Scientist: The target is the preprotein translocase subunit SecB from Brevibacterium: MTFEGDDPLDEVRALIDQVQLESVEFHEVSARRFDSGSDGEDGEISIEVQIREGSGGFGVRLIATAEVAIGEAVVSVAGEYSMSEGADPSSRTIKQFVNEVAVMTVLPYLREGMTTITAKVFGKALYIPIIPRGDIAVELDDEDAVRGDAQV

The starting minibinder is: SEEEYTVEIKIVEGDDGKTYLVIRVYDKDGNLVGYIRRNLDDEENKLWETLLIIFIKNGKIILRLKVRQ

Folding the sequences together gives this model.
Amino acid sequence: MTFEGDDPLDEVRALIDQVQLESVEFHEVSARRFDSGSDGEDGEISIEVQIREGSGGFGVRLIATAEVAIGEAVVSVAGEYSMSEGADPSSRTIKQFVNEVAVMTVLPYLREGMTTITAKVFGKALYIPIIPRGDIAVELDDEDAVRGDAQV
Amino acid sequence: SEEEYTVEIKIVEGDDGKTYLVIRVYDKDGNLVGYIRRNLDDEENKLWETLLIIFIKNGKIILRLKVRQ
Repeated sequence: MTFEGDDPLDEVRALIDQVQLESVEFHEVSARRFDSGSDGEDGEISIEVQIREGSGGFGVRLIATAEVAIGEAVVSVAGEYSMSEGADPSSRTIKQFVNEVAVMTVLPYLREGMTTITAKVFGKALYIPIIPRGDIAVELDDEDAVRGDAQV
Repeated sequence: SEEEYTVEIKIVEGDDGKTYLVIRVYDKDGNLVGYIRRNLDDEENKLWETLLIIFIKNGKIILRLKVRQ
């Protein structure tokens, strides 16, 4: 059993002291009602989790896409984080921060955006459900595999 | 996940003349349970790496796809 000093959460806690959330930015809020669409059976919502690493910071973007009988909608929201001078977390630590902190920070904005635009354009709000912490979690680097897979 | 799904992957030209990657995910009964459309010509999209896609149907998460790169 690993001693707590090697706990991955200790690395995330240290990172929290070195980052600031600078903004939450909507990158897209769009919807289209189909001419022949009807209020039929419920469709599907997908959520993408994306990371953009850069000099001095990183971004976490959630993109919700709805495709249902009545129409389609897209909401894209990014949380932008800055890091203190000298901070240089590994990609693994950034992904752990994403899983433990950033997804839960951005998700309510994503939910509000989807609900609002679909209520306006479809006349019926589509609802991203409550998602417990940990249910949206990206893979950390130690499970990487080299193969040709579908890029999204 | 251990569920059986069919993944349809296409590269299409949109009405704007740009190239898109379209992914559709179907369950074993043929119902569409997932949809992604990504502009391959968009330089900003190249900056963002997708690591996870989740699919929600009838208010519940039904599938998690972990995406490489």

Colleague: All the structures and binding changes here are computed predictions, not measurements.

Scientist: The binder's Gln69 sits in a loop with no steady target contact. Would Q69A hurt its predicted grip?

Colleague: No, predicted binding holds steady. Alanine makes no lasting contact either, so this side chain seems dispensable.

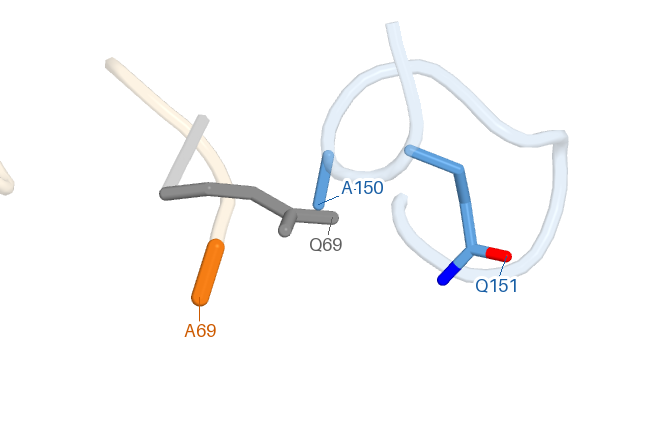
Q69A near target Ala150 and Gln151, with the old side chain gray, the new one orange and target residues blue. Each close-up shows one of several predicted models, with close polar atoms joined by dashes; the text goes by what most predictions agree on, which may be fewer bonds.

Scientist: Binder Val33 grazes target Glu44, helical Leu47 rests against target Arg52, and loop residue Arg68 meets target Asp144. Would V33S/L47Y/R68K be expected to raise or lower binding?

Colleague: Neither, by the prediction. Each replacement keeps the same partner, and we stay with the starting design.

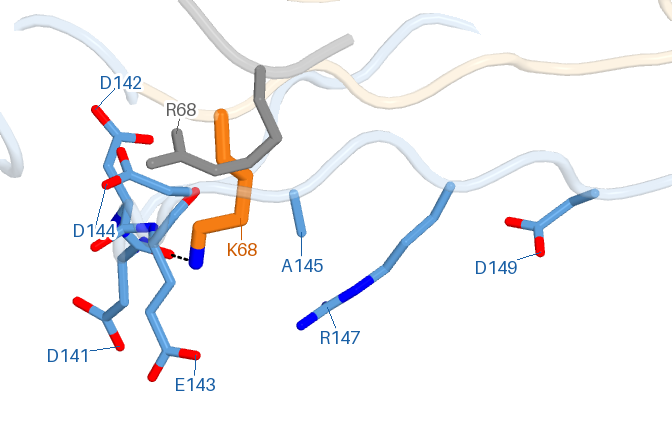
R68K beside target Asp144 and its neighbours.

Scientist: Binder Arg38, on a strand, forms a salt bridge with target Glu48. Lys57 brushes target Gly43 and Glu44, and Gly59 brushes target Pro129. Does R38K/K57H/G59A reduce modelled affinity?

Colleague: Yes, predicted affinity falls sharply, with no reliable bound arrangement. Lysine may bridge less well, or the loop may need glycine's flexibility, but the changes can't be separated.

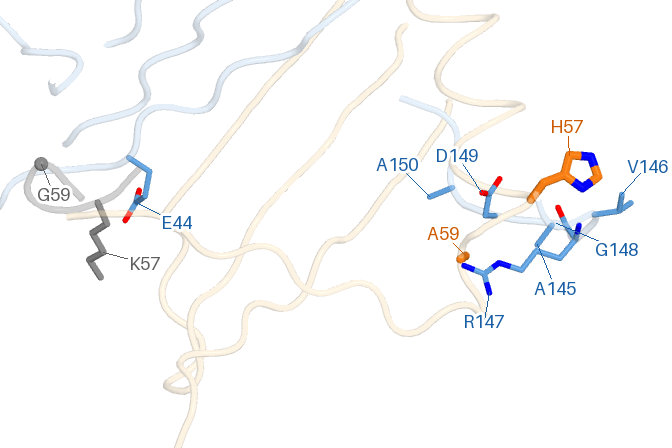
K57H/G59A laid onto the earlier pose, with target Glu44 and Ala145 through Ala150.

Scientist: On the binder's strands, Ile53 contacts target Glu48, Ile61 grazes target Ile131 and Asp135, and Arg64 forms a hydrogen bond and salt bridge with that aspartate. Is I53E/I61V/R64E a gain, loss or neutral?

Colleague: A large predicted loss, and the binder can't be placed with confidence. Both new glutamates would face acidic residues, so repulsion is plausible.

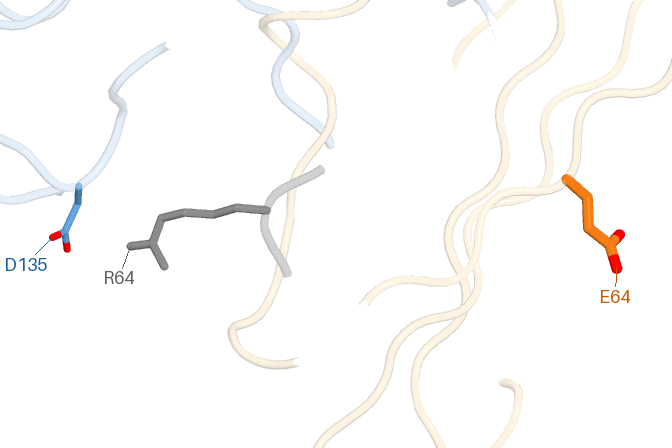
R64E laid onto the earlier pose, near target Asp135.

Scientist: Binder Leu47 and Arg68 touch target Arg52 and Asp144, respectively, while Val67 has no steady partner. Before I order L47F/V67A/R68S, is it expected to hurt binding?

Colleague: No, it's predicted to be essentially neutral. Phe47 still meets target Arg52, and Ser68 only skims target Arg147 and Gly148. The binder's tail probably contributes little.

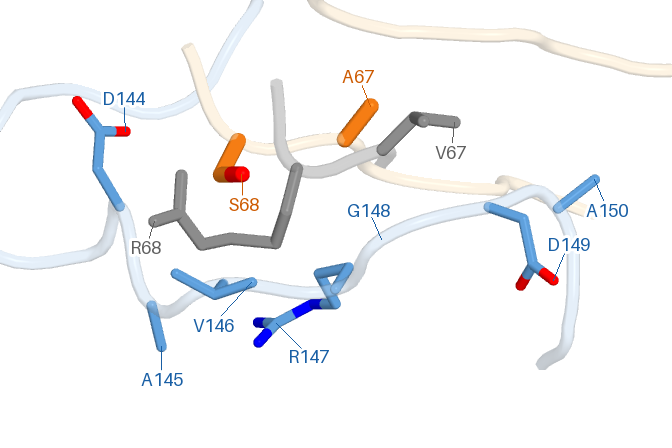
V67A/R68S near target Asp144 through Ala150.

Scientist: Besides Leu47 against target Arg52, the binder has Leu51, backbone-paired with target Val49 and touching target Ile51, Lys95 and Val138. Its Lys66 forms a salt bridge with target Glu139. Is it predicted to bind better with L47V/L51M/K66Y?

Colleague: No, about the same in the prediction. Val47 and Met51 keep those contacts, and Tyr66 lies against target Glu139. The salt bridge goes, as does a hydrogen bond from binder Asn45 to target Arg61, so neither looks essential.

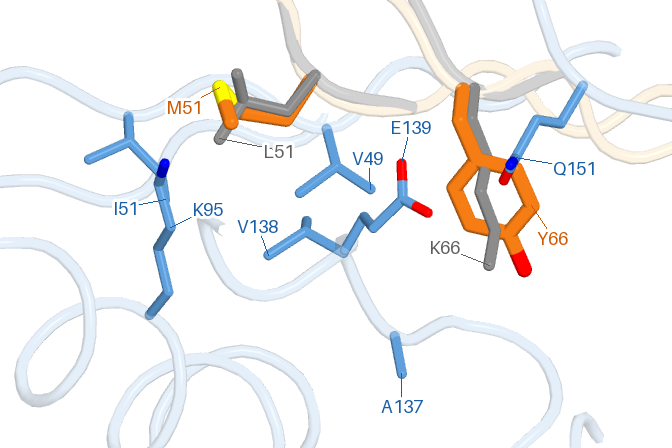
L51M/K66Y with target Val49, Ile51, Lys95, Val138 and Glu139.

Scientist: Binder Leu32, in a loop, leans on target Glu67. Would L32Y weaken the modelled grip?

Colleague: No, binding is expected to hold steady. Tyrosine adds a hydrogen bond to that glutamate, but binder Arg64 loses its salt bridge with target Asp135, perhaps offsetting it.

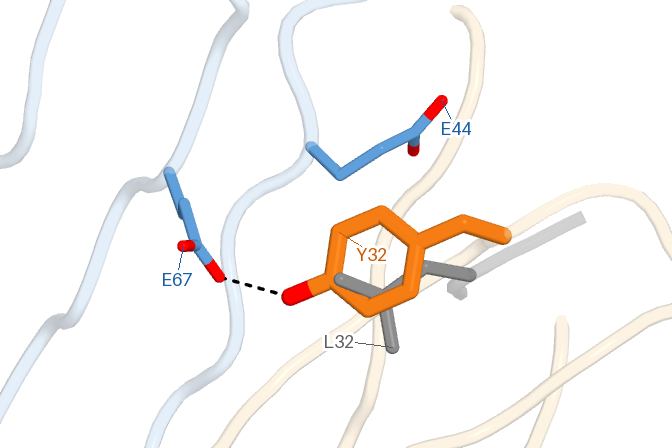
L32Y with target Glu44 and Glu67.

Scientist: Binder Trp48, in a loop, covers target Gln50, Ile51, Arg52, Gly59, Val60, Arg61 and Ala78. Leu47 also touches target Arg52, and Val67 has no steady contact. Would L47Q/W48Y/V67I be expected to raise or lower binding?

Colleague: It's predicted to stay about the same. Gln47 keeps its partner. Tyr48 covers less but hydrogen-bonds to target Glu80, so a smaller aromatic ring may suffice. The starting sequence remains the best design so far.

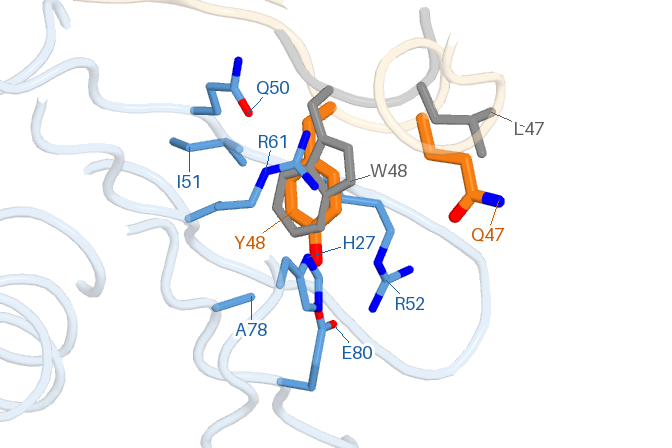
L47Q/W48Y with target Gln50, Ile51, Arg52, Arg61 and Glu80.

Scientist: Does K66G, at the binder lysine that pairs with target Glu139, reduce predicted affinity?

Colleague: No, computed affinity seems steady. Glycine has no lasting contact, while binder Leu52 picks up target Val138. That salt bridge again looks optional.

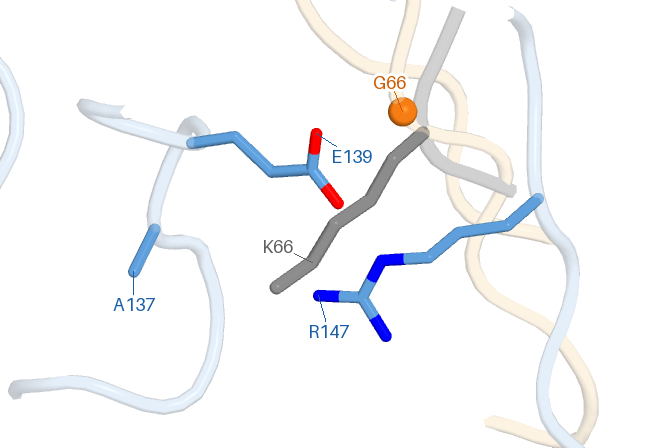
K66G near target Ala137, Glu139 and Arg147.

Scientist: Binder Phe55, on the strand that pairs with the target, lies against target Ser46. Gain, loss or neutral for F55E?

Colleague: A large predicted loss. Glu55 hydrogen-bonds to that serine but sits close to target Glu44. The binder shifts, and its Trp48, Thr50 and Leu51 lose contacts, though others form. Charge repulsion and the missing aromatic surface probably both matter.

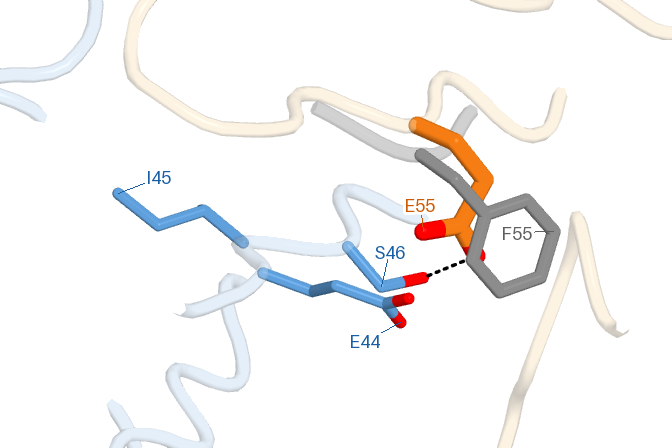
F55E with target Glu44, Ile45 and Ser46.

Scientist: The binder's helical Glu44 grazes target His27 and Arg61, and its Ile53 touches target Glu48. Its Ile54 is backbone-paired with target Ile47 and nestles against that residue and target Ile136. Before I order E44D/I53W/I54K, does it hurt?

Colleague: Yes, predicted binding suffers badly, leaving no dependable complex. Lysine would put a charge between hydrophobic side chains, and tryptophan may crowd the strand, though neither is tested alone.

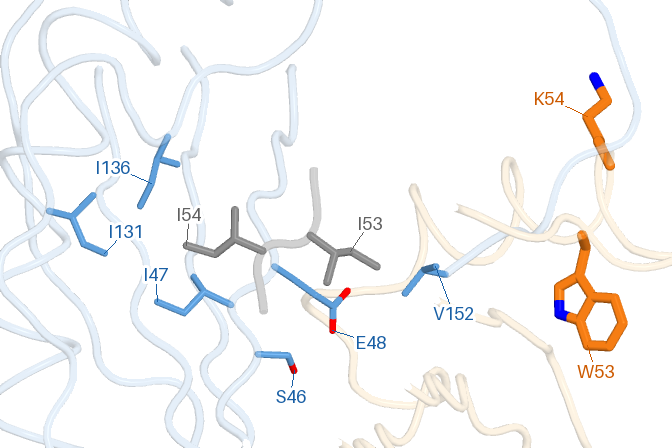
I53W/I54K laid onto the earlier pose, with target Ser46, Ile47, Glu48 and Ile136.

Scientist: Binder Thr50, on the pairing strand, hydrogen-bonds to target Glu48 and Gln50. Lys66 pairs with target Glu139, and Arg68 touches target Asp144. Is computed binding better with T50I/K66P/R68K?

Colleague: Yes, it's predicted to be better, making this the best design so far. Ile50 rests against target Gln50, Pro66 against target Glu139, and Lys68 has no steady partner. Isoleucine suits strands and adds nonpolar surface, which may outweigh the lost hydrogen bonds, but the credit belongs to the combination.

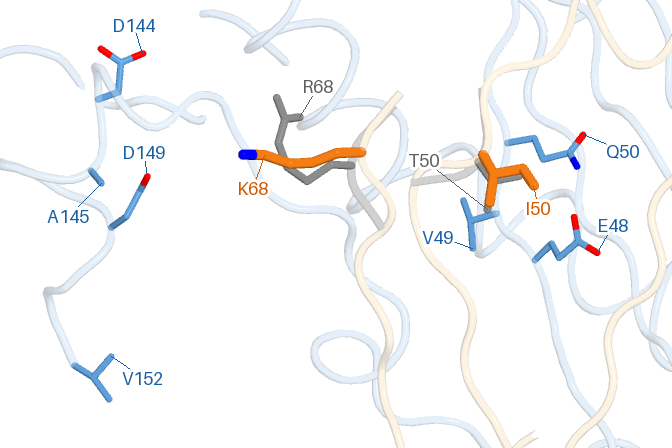
T50I/R68K with target Glu48, Gln50 and Asp144.

Scientist: Binder Glu49 is backbone-paired with target Ile51, Ile53 touches target Glu48, and Gly59 skims target Pro129. Would E49F/I53V/G59I hurt that design's predicted grip?

Colleague: Yes, predicted binding weakens greatly, and no trustworthy placement emerges. Isoleucine might strain the glycine's loop, but the cause is unresolved.

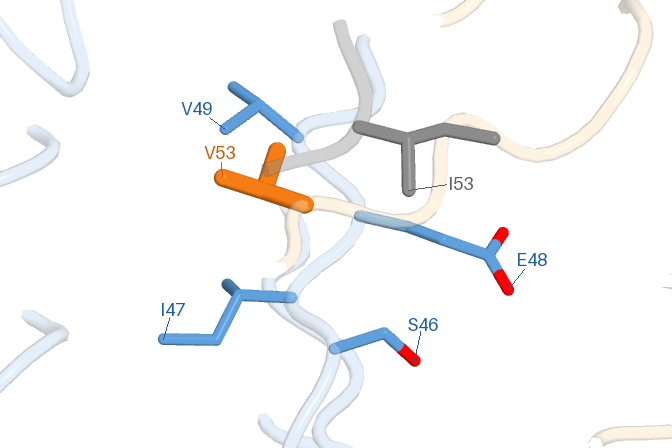
I53V laid onto the earlier pose, with target Ser46 through Val49.

Scientist: Binder Ile11 has no steady contact, while Tyr35, on a strand, hydrogen-bonds to target Ser46 through the backbone and touches target Glu67. Leu51 meets target Val49, Ile51, Lys95 and Val138. Would I11K/Y35K/L51Q be expected to raise or lower binding?

Colleague: Raise it substantially, by the prediction, so all three changes carry forward. Gln51 keeps the backbone pairing and trades target Lys95 for target Gln50. Neither lysine has a steady partner, and binder Ile36, Glu44 and Asn45 lose contacts. The contacts don't explain the gain, though added positive charge may suit this acidic target.

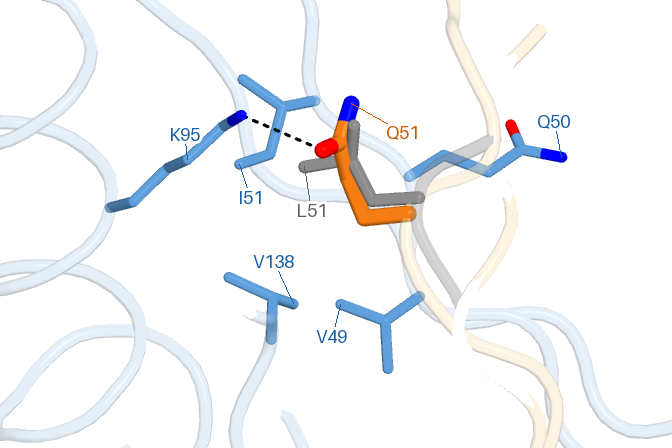
L51Q with target Val49, Gln50, Ile51, Lys95 and Val138.

Scientist: Binder Asn58, in a loop, lightly touches target Asp42 and Gly43. Does N58D reduce modelled affinity?

Colleague: Yes, predicted affinity decreases, so asparagine stays. Asp58 holds no steady contact, perhaps repelled by target Asp42. Binder Ile61 and Arg64 also slip off target Asp135, although binder Leu52 gains target Ala137.

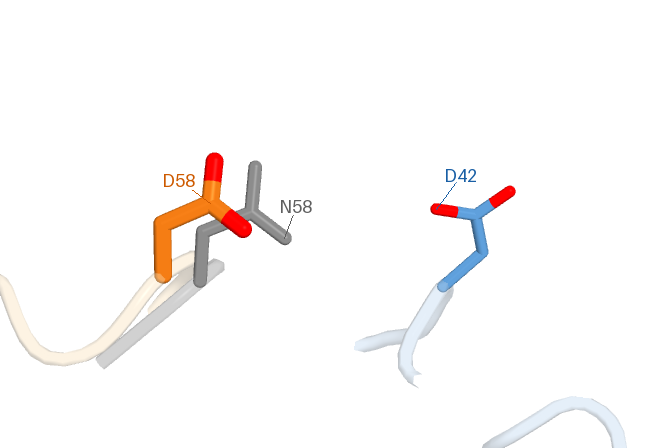
N58D near target Asp42.

Scientist: Binder Ile36, on a strand, just reaches target Ser46 and Glu48. Gain, loss or neutral for I36L?

Colleague: A predicted gain, giving a new best design so far. Leu36 only grazes target Glu48. Binder Ile50 settles against that glutamate, and both it and Gln51 leave target Gln50. The benefit may come indirectly from this repacking.

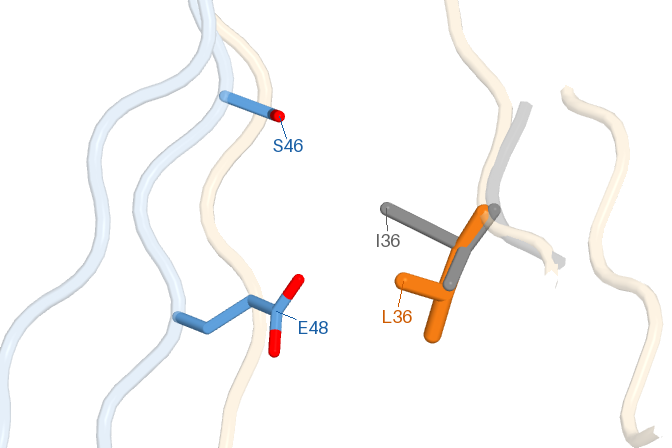
I36L with target Ser46 and Glu48.

Scientist: Binder Leu32 now grazes target Glu44, Trp48 covers its broad patch including target Arg52, Arg61 and Glu80, and Glu49 pairs with target Ile51. Before I order L32V/W48Q/E49V, does it hurt?

Colleague: Yes, predicted binding suffers severely, with no credible docking. Losing the ring at 48 is a likely cause, since tyrosine is tolerated there, but the other changes could contribute.

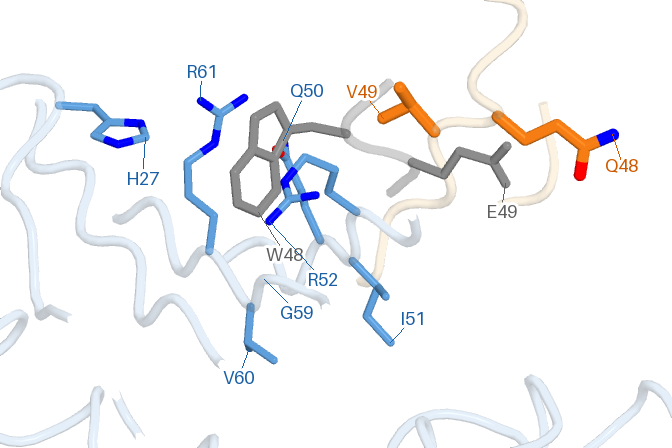
W48Q/E49V laid onto the earlier pose, with target Gln50, Ile51, Arg52 and Arg61.

Scientist: Which design comes out best, and what does this target want?

Colleague: The one carrying I11K/Y35K/I36L/T50I/L51Q/K66P/R68K, predicted to bind far better than the start, with a confidently modelled interface: SEEEYTVEIKKVEGDDGKTYLVIRVYDKDGNLVGKLRRNLDDEENKLWEIQLIIFIKNGKIILRLPVKQ

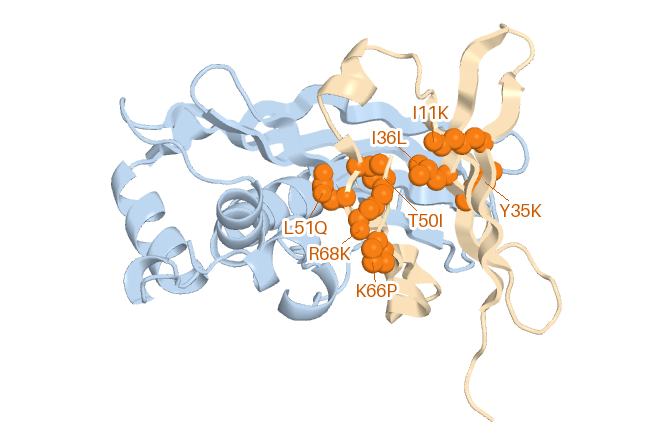
The final complex, with the target pale blue, the binder pale orange and changed side chains as orange spheres.

Colleague: The predictions favor a binder strand, residues 49 to 56, whose backbone pairs with target Ile45, Ile47, Val49 and Ile51. Along it they favor hydrophobic side chains at 50 and 52 through 56, while 51 accepts glutamine. Position 48 seems to need an aromatic ring for the patch around target Arg52 and Arg61.

Around that core, the final model has binder Lys35 and Arg38 forming salt bridges with target Glu67 and Glu48, binder Glu44 with target Arg61, and binder Arg64 hydrogen-bonding to the backbone of target Asp135 and Ala137. Binder positions 47 and 66 to 69 look permissive.

The clearest thing to avoid is negative charge near the target's acidic residues, as at binder positions 55 and 58. The predictions also favor keeping binder Glu49, Ile53, Ile54 and Gly59, though that evidence comes only from combined changes.